# Mutations in a minibinder against a zeta toxin domain-containing protein

The binder covered a patch of helix and neighbouring loops on its target, a zeta toxin domain-containing protein from a Planctomycetota bacterium. This surface mixed acidic and basic side chains with threonines and a few hydrophobic groups. The binder, 84 residues long, faced it with its third and fourth helices.

Target sequence: MNTVFMTIGFSGSGKSTYAKEYVKYHPDTRIVSPDAFRTMFNGEYKYLPEMDDVITQSTFDAAENLLQAGYNVIIDCGNLTKADDRRGKWKNLHADKFVAFLMPTHKPVDWYVKRRKRKPHRKMDLVTLVETEMRAFEPPTLDEFDEIVRIK

Starting binder sequence: MSEDEKELREILKELARVVKNNEELSKIFEEFKEEIDGPKDEEEIIKVLVKMAKVLDKKGGKNSELRPVLKKLSRVLLKLLRRF

Structure prediction before any mutation:
Amino acid sequence: MNTVFMTIGFSGSGKSTYAKEYVKYHPDTRIVSPDAFRTMFNGEYKYLPEMDDVITQSTFDAAENLLQAGYNVIIDCGNLTKADDRRGKWKNLHADKFVAFLMPTHKPVDWYVKRRKRKPHRKMDLVTLVETEMRAFEPPTLDEFDEIVRIK
Amino acid sequence: MSEDEKELREILKELARVVKNNEELSKIFEEFKEEIDGPKDEEEIIKVLVKMAKVLDKKGGKNSELRPVLKKLSRVLLKLLRRF
Repeated sequence: MNTVFMTIGFSGSGKSTYAKEYVKYHPDTRIVSPDAFRTMFNGEYKYLPEMDDVITQSTFDAAENLLQAGYNVIIDCGNLTKADDRRGKWKNLHADKFVAFLMPTHKPVDWYVKRRKRKPHRKMDLVTLVETEMRAFEPPTLDEFDEIVRIK
Repeated sequence: MSEDEKELREILKELARVVKNNEELSKIFEEFKEEIDGPKDEEEIIKVLVKMAKVLDKKGGKNSELRPVLKKLSRVLLKLLRRF
């Protein structure tokens, strides 16, 4: 039985930390991440909008290969919307179950921003980013997922 | 013009249509549109549009026609913000 897990959460919500902890105790489960592909393809983390389709397809293909090899797969990214280039894309994977790992969504903006600032990265206005994520956010539903695991 | 910029233009046209019969929302939209028509760099324009989305959400947040357009706007603004 093959399961696709999707982390769902804002920047700074702990998605990658949760995924890494999960696979530590579940050796039948592996992680794929669009950001890992960006880092690999570009030699360092770099966002190039012209690469988005290649990054998304590479993530999809890696997940399919792992599922075919008998693993469960965590898609580690924000997954904030139902759109065909977000959660809707991953629903096309050949799996028996789809499960959401829903990170906390009701914290104040500063909670997410403070956790994000611990990483050496972009100088963008993190408050603007998180507020925009919150406005874009579509909560997961049981129409989409067989189970929604709400992470504390 | 990039795909995201084309998508943004289409969403702004839809937003204009959705707010036109609400005097308060229409005035807010037009004031923000006027703010971005001057010479501004791309990052400044995106920040003004994010502020517009925030104000429209506060004033019209439960409007059933406005809410889906604001979601589309927020999604495309996320893509554009990642450039900076």

All structures and binding outcomes here came from a structure prediction model, and none was measured experimentally. Each variant was built on and compared with the reference, the best design up to that point, which was at first the starting binder. Mutations were carried forward only when a variant surpassed it. Mutated positions always belong to the binder.

## Arg83 to His

Mutating Arg83 to His was predicted to be neutral. The arginine, on helix 4, had only grazed the target's Tyr47 and Pro49. Histidine rested against Pro49, but this peripheral contact apparently added little.

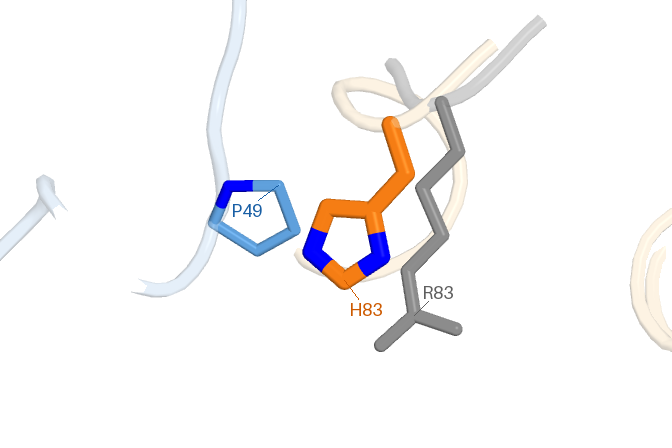
Arg83 to His beside target Pro49, with the old side chain in gray, the new one in orange and the target in blue. Dashes in these pictures mark polar contacts in a single prediction; the text goes by what most predictions agree on, which may be fewer bonds.

## Asp57 to Tyr

Predicted affinity decreased when Asp57, on helix 3, became Tyr. Both side chains lay against the target's Arg135, so the contacts alone did not explain the decline. A small acid may complement that positive charge better than a bulky, neutral ring.

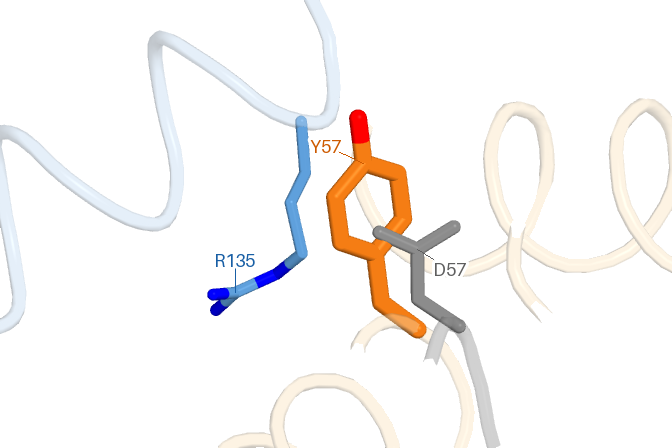
Asp57 to Tyr, shown with target Arg135.

## Phe84 to Tyr

Changing the terminal Phe84 to Tyr left predicted binding about the same. Phenylalanine had brushed the target's Arg122 and Met124, and tyrosine was just as loosely placed by Lys123 and Met124. The added hydroxyl found no steady partner.

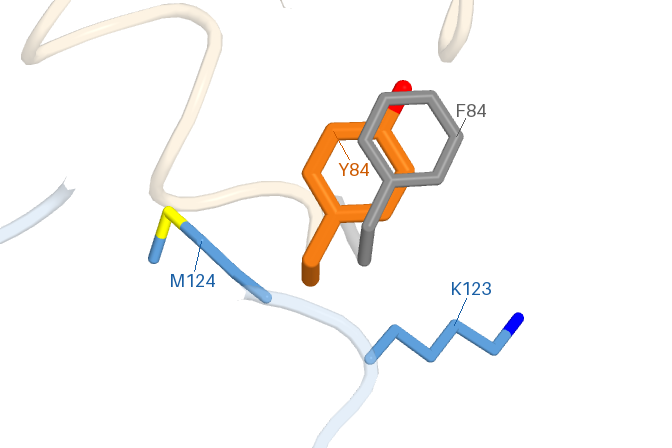
Phe84 to Tyr near target Lys123 and Met124.

## Arg83 to Lys

With Arg83 mutated to Lys, the binder was about as likely to bind, by the model. Lysine kept the positive charge and, like histidine, settled against the target's Pro49, which again seemed to matter little.

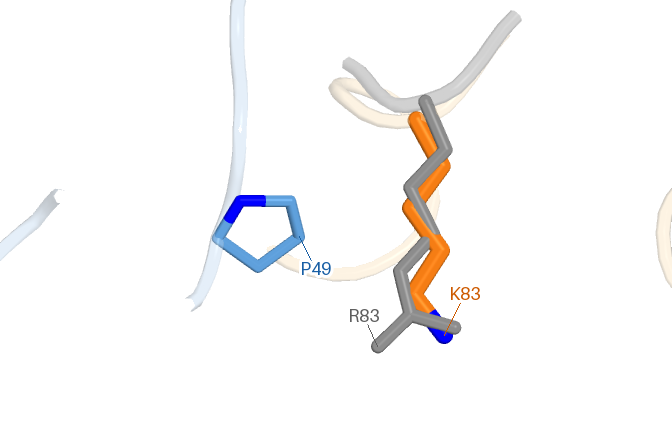
Arg83 to Lys next to target Pro49.

## Ala53 to Gln and Leu78 to Asn

Together, Ala53 to Gln and Leu78 to Asn were predicted to be deleterious, and the model could no longer place the binder reliably. Ala53, on helix 3, had lightly touched the target's Arg135, while Leu78, on helix 4, had packed against its Thr132 and Glu133. Asparagine may have spoiled a hydrophobic contact, or glutamine may have crowded the interface; neither was tested alone.

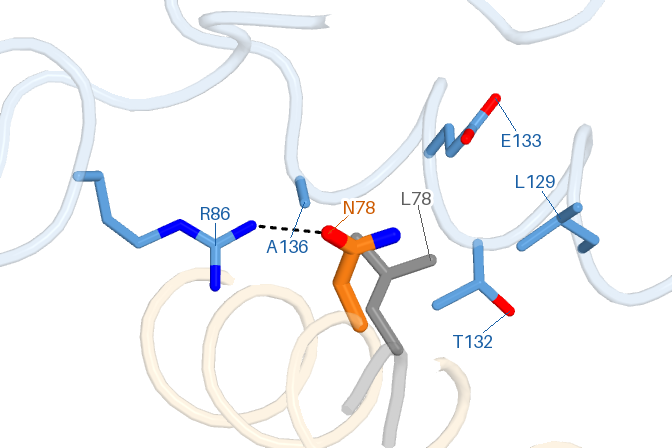
Leu78 to Asn among target Arg86, Leu129, Thr132, Glu133 and Ala136.

## Leu81 to Phe

Leu81 to Phe, on helix 4, made no appreciable difference to predicted affinity. Leucine had lain across the target's Met124, Thr128 and Thr132, whereas the ring met Met124 and Leu129. Elsewhere, binder Glu43 reached target Lys123, and binder Lys71 lost its hydrogen bond to the backbone of target Arg135. Gains and losses may have cancelled.

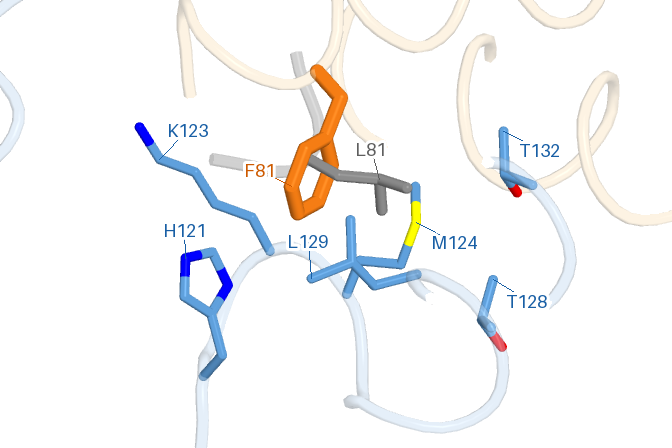
Leu81 to Phe with target Met124, Thr128, Leu129 and Thr132.

## Lys54 to Trp

Replacing Lys54 with Trp was predicted to impair binding. From helix 3, the lysine had formed a salt bridge with the target's Glu131. Tryptophan leaned on target Arg135 instead, and this packing probably could not compensate for the lost charge pair.

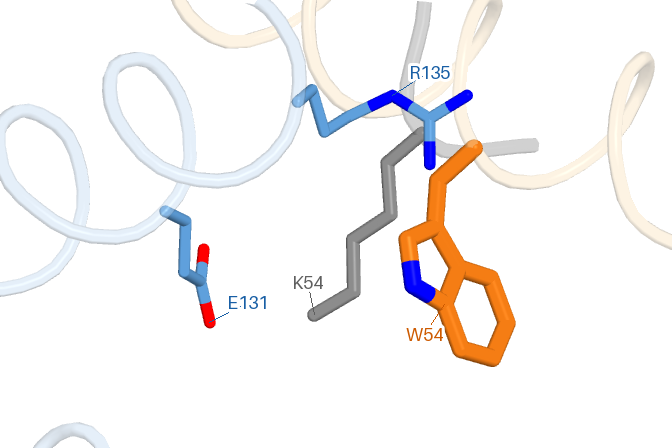
Lys54 to Trp, with target Glu131 and Arg135.

## Lys79 to Ala

Shortening Lys79 to Ala was expected neither to help nor to hurt. This helix 4 lysine had only skimmed the target's Tyr47, Asp85 and Arg86, so there was presumably little to lose when alanine fell out of contact.

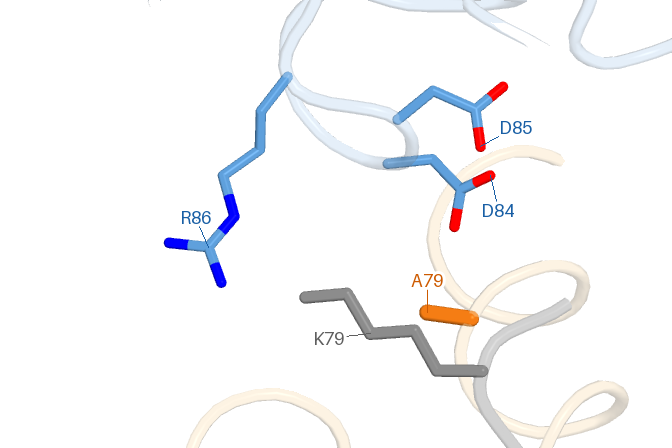
Lys79 to Ala opposite target Asp84, Asp85 and Arg86.

## Lys71 to Pro and Leu81 to Phe

The combination of Lys71 to Pro and Leu81 to Phe was predicted to be neutral. Lys71, on helix 4, had hydrogen-bonded to the backbone of the target's Arg135 and Phe137 and packed against Ala136. Proline merely grazed Arg135 and Ala136, and Phe81 retained only the contact with target Met124. Since Phe81 alone had also been neutral, the lysine's hydrogen bonds appeared dispensable here.

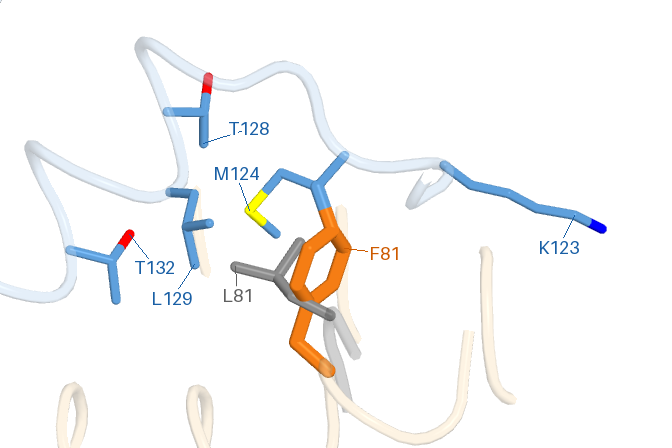
Leu81 to Phe in the double variant, near target Met124, Thr128, Leu129 and Thr132.

## Leu81 to Met and Arg82 to Tyr

Predicted affinity held steady when Leu81 became Met and Arg82 became Tyr. Methionine kept the leucine's partners and added the target's Leu129. Arg82, also on helix 4, had packed against target Tyr47 while sitting near the like charge of target Arg38. Tyrosine removed that pairing, stayed on Tyr47 and reached target Arg122. These seemingly favourable changes brought no net gain, which the contacts did not explain.

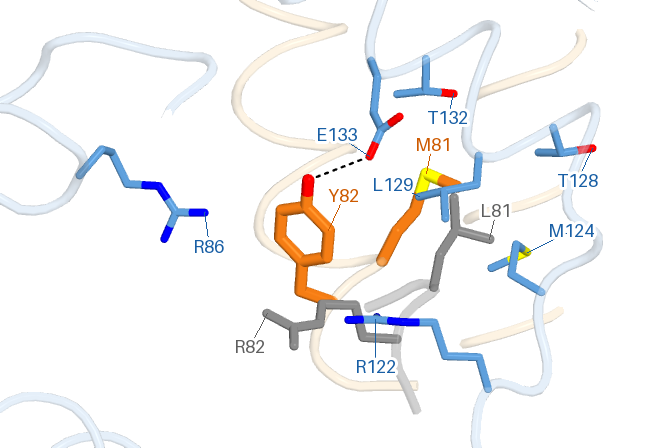
Leu81 to Met and Arg82 to Tyr, with target Arg86, Arg122, Met124, Leu129 and Thr132.

## Leu81 to Lys

Leu81 to Lys made the binder less likely to bind, by the model, which found no dependable arrangement for the complex. Leucine, phenylalanine and methionine had all been accommodated beside the target's Met124. The likely cost was placing a charge in a site suited to nonpolar packing.

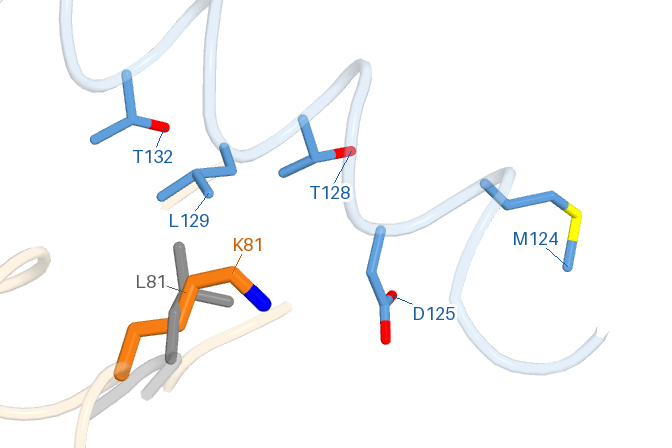
Leu81 to Lys near target Met124, Asp125, Thr128, Leu129 and Thr132.

## Val50 to Ala

Val50 to Ala was predicted to improve binding. The valine, on helix 3, had pressed against the target's Thr128. With alanine, the backbone at this position hydrogen-bonded to target Arg135, while binder Ala53 packed against that arginine and binder Lys54 against target Glu131. Removing the branched side chain probably let the helix settle closer. This variant became the reference.

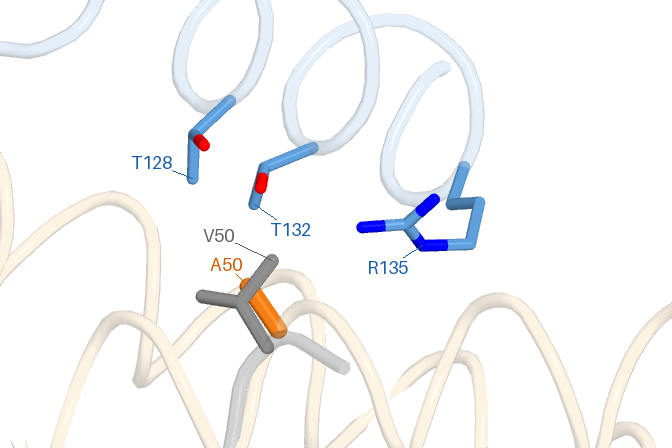
Val50 to Ala beside target Thr128, Thr132 and Arg135.

## Leu81 to Met

On the Ala50 background, Leu81 to Met increased predicted affinity. Leucine here touched the target's Thr128 and Thr132, whereas methionine spanned Met124, Leu129 and Thr132. Binder Lys47 also gained contact with Met124, and binder Asp57 with target Arg135. The flexible, nonpolar chain may have fitted the patch more closely. Its earlier neutral result could have reflected either Val50 or the accompanying Tyr82. Met81 joined Ala50 in the reference.

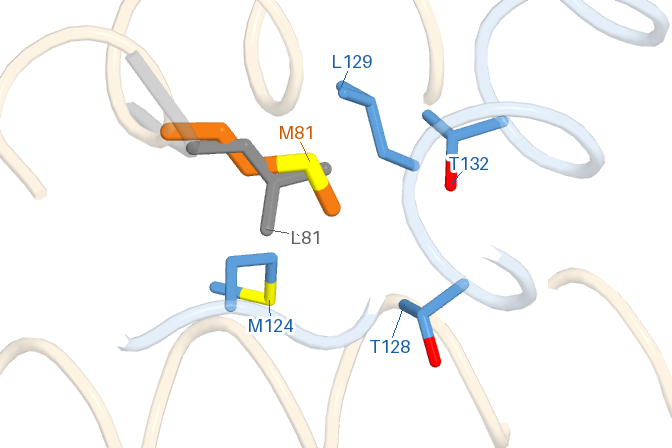
Leu81 to Met against target Met124, Thr128, Leu129 and Thr132.

## Ser2 to Thr

Mutating Ser2 to Thr had no clear effect on predicted binding. Neither residue, in the binder's N-terminal loop, made a lasting contact with the target.

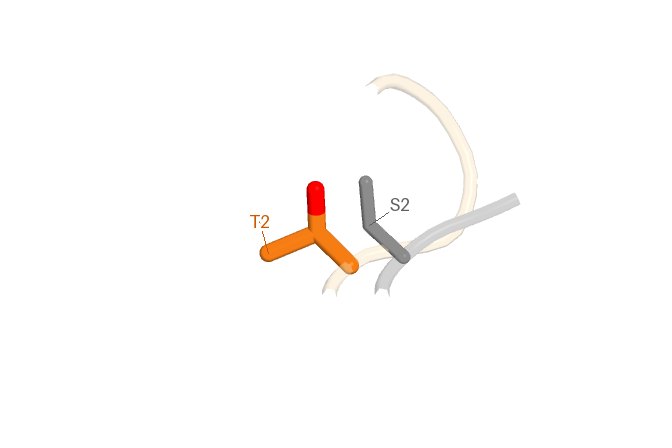
Ser2 to Thr, with no target residue close enough to be drawn.

## Lys71 to Arg and Arg75 to Gln

Lys71 to Arg with Arg75 to Gln was predicted to be beneficial. Arg71 gave up the lysine's hydrogen bonds to the target backbone and packed against target Ala136 and Glu138. One turn along helix 4, Gln75 preserved the old packing on target Thr81 and Ala136, but exchanged a salt bridge with Glu138 for hydrogen bonds to Glu138 and the Ala136 backbone.

An amide can both donate and accept hydrogen bonds, which may suit this junction of helix and loop, although neither mutation could be credited alone. Both entered the reference.

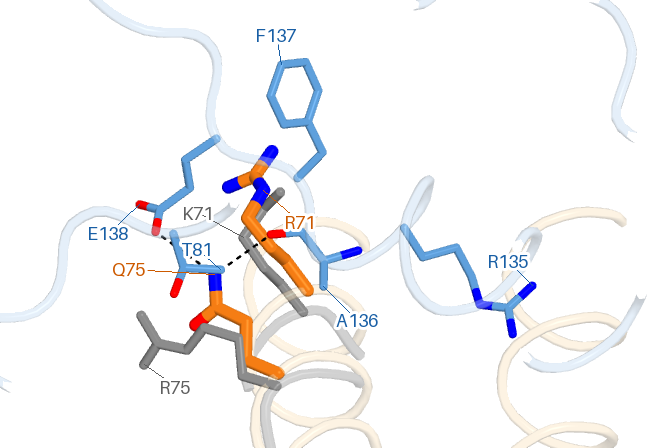
Lys71 to Arg and Arg75 to Gln, with target Thr81, Arg135, Ala136, Phe137 and Glu138.

## Phe84 to Tyr

Retested on this reference, Phe84 to Tyr was again predicted to be neutral. A glancing contact with the target's Lys123 became a hydrogen bond between the two backbones, which may have counted for little at a chain end.

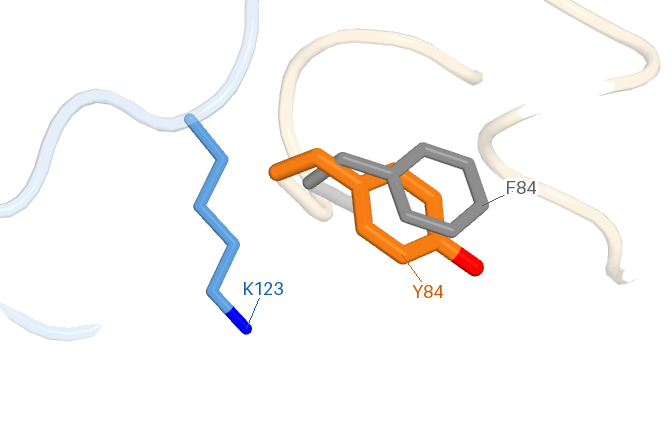
Phe84 to Tyr alongside target Lys123.

## Asp57 to Tyr and Arg71 to Lys

Combining Asp57 to Tyr with Arg71 to Lys was expected to hurt binding. Tyrosine still lay on the target's Arg135, but binder Ala53 lost contact with that residue. Lys71 kept target Ala136 while losing Glu138. Tyr57 had been unfavourable alone on the starting design, so the decline did not establish that position 71 needed arginine.

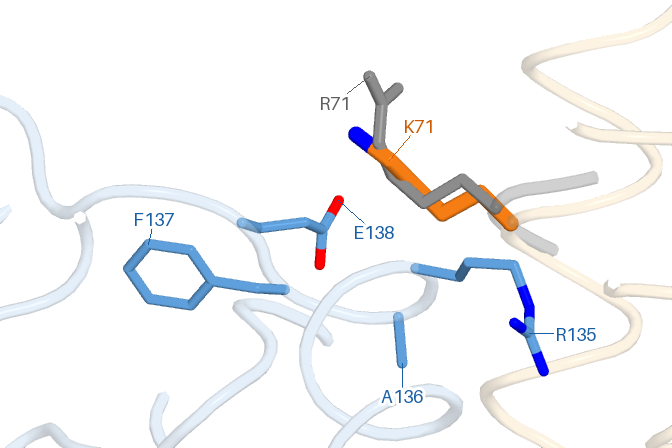
Arg71 to Lys in the double variant, near target Arg135, Ala136, Phe137 and Glu138.

## Arg83 to Lys

Arg83 to Lys once more left predicted affinity essentially unchanged. Both side chains only brushed the target's Tyr47 and Pro49, and a new contact between binder Lys79 and target Arg86 brought no evident benefit.

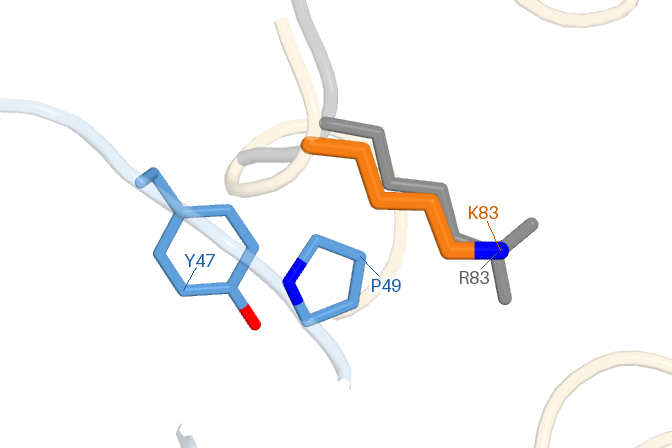
Arg83 to Lys near target Tyr47 and Pro49.

## Met52 to Leu

With Met52 changed to Leu, the binder was neither more nor less likely to bind, by the model. Although on helix 3, neither side chain engaged the target consistently.

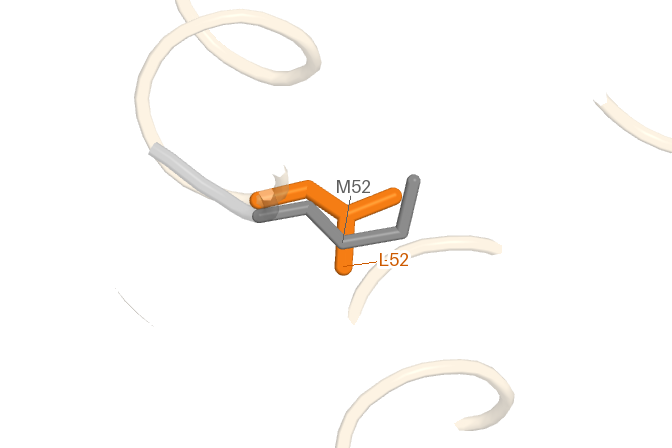
Met52 to Leu, with no target residue near enough to be shown.

## The final design and what the target favoured

The best design carried Val50 to Ala, Lys71 to Arg, Arg75 to Gln and Leu81 to Met. It was far more likely to bind than the starting design, by the model, and its interface was predicted with confidence.

Final binder sequence: MSEDEKELREILKELARVVKNNEELSKIFEEFKEEIDGPKDEEEIIKVLAKMAKVLDKKGGKNSELRPVLRKLSQVLLKLMRRF

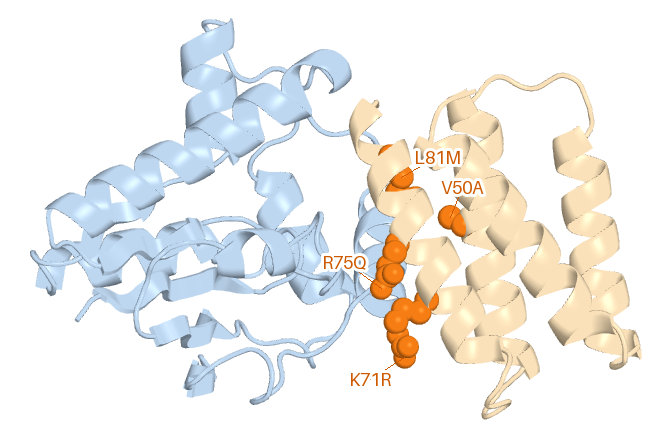
The final complex, with the target in pale blue, the binder in pale orange and the mutated side chains as orange spheres.

The modelled interface centred on the target's Arg135, which hydrogen-bonded to binder Ser74 and the Ala50 backbone and packed against binder Ala53 and Asp57. On helix 3, the predictions favoured a small residue at 50, an acid at 57 and a lysine at 54 to pair with target Glu131.

On helix 4, they favoured nonpolar packing around target Thr132, supplied by Met81 and Leu78, though the latter was never varied alone. Arg71 and Gln75 were favoured as a pair against target Ala136 and Glu138. Binder Lys79 and Arg82 formed salt bridges with target Asp85 and Asp35 in the final model, but earlier variants had tolerated their replacement, and Arg82 lay near the like charges of target Arg38 and Arg86. Positions 2, 52, 83 and 84 were indifferent to the mutations tried.

The predictions argued against bulky aromatics at 54 and 57, a positive charge at 81, and the combination of polar amides at 53 and 78.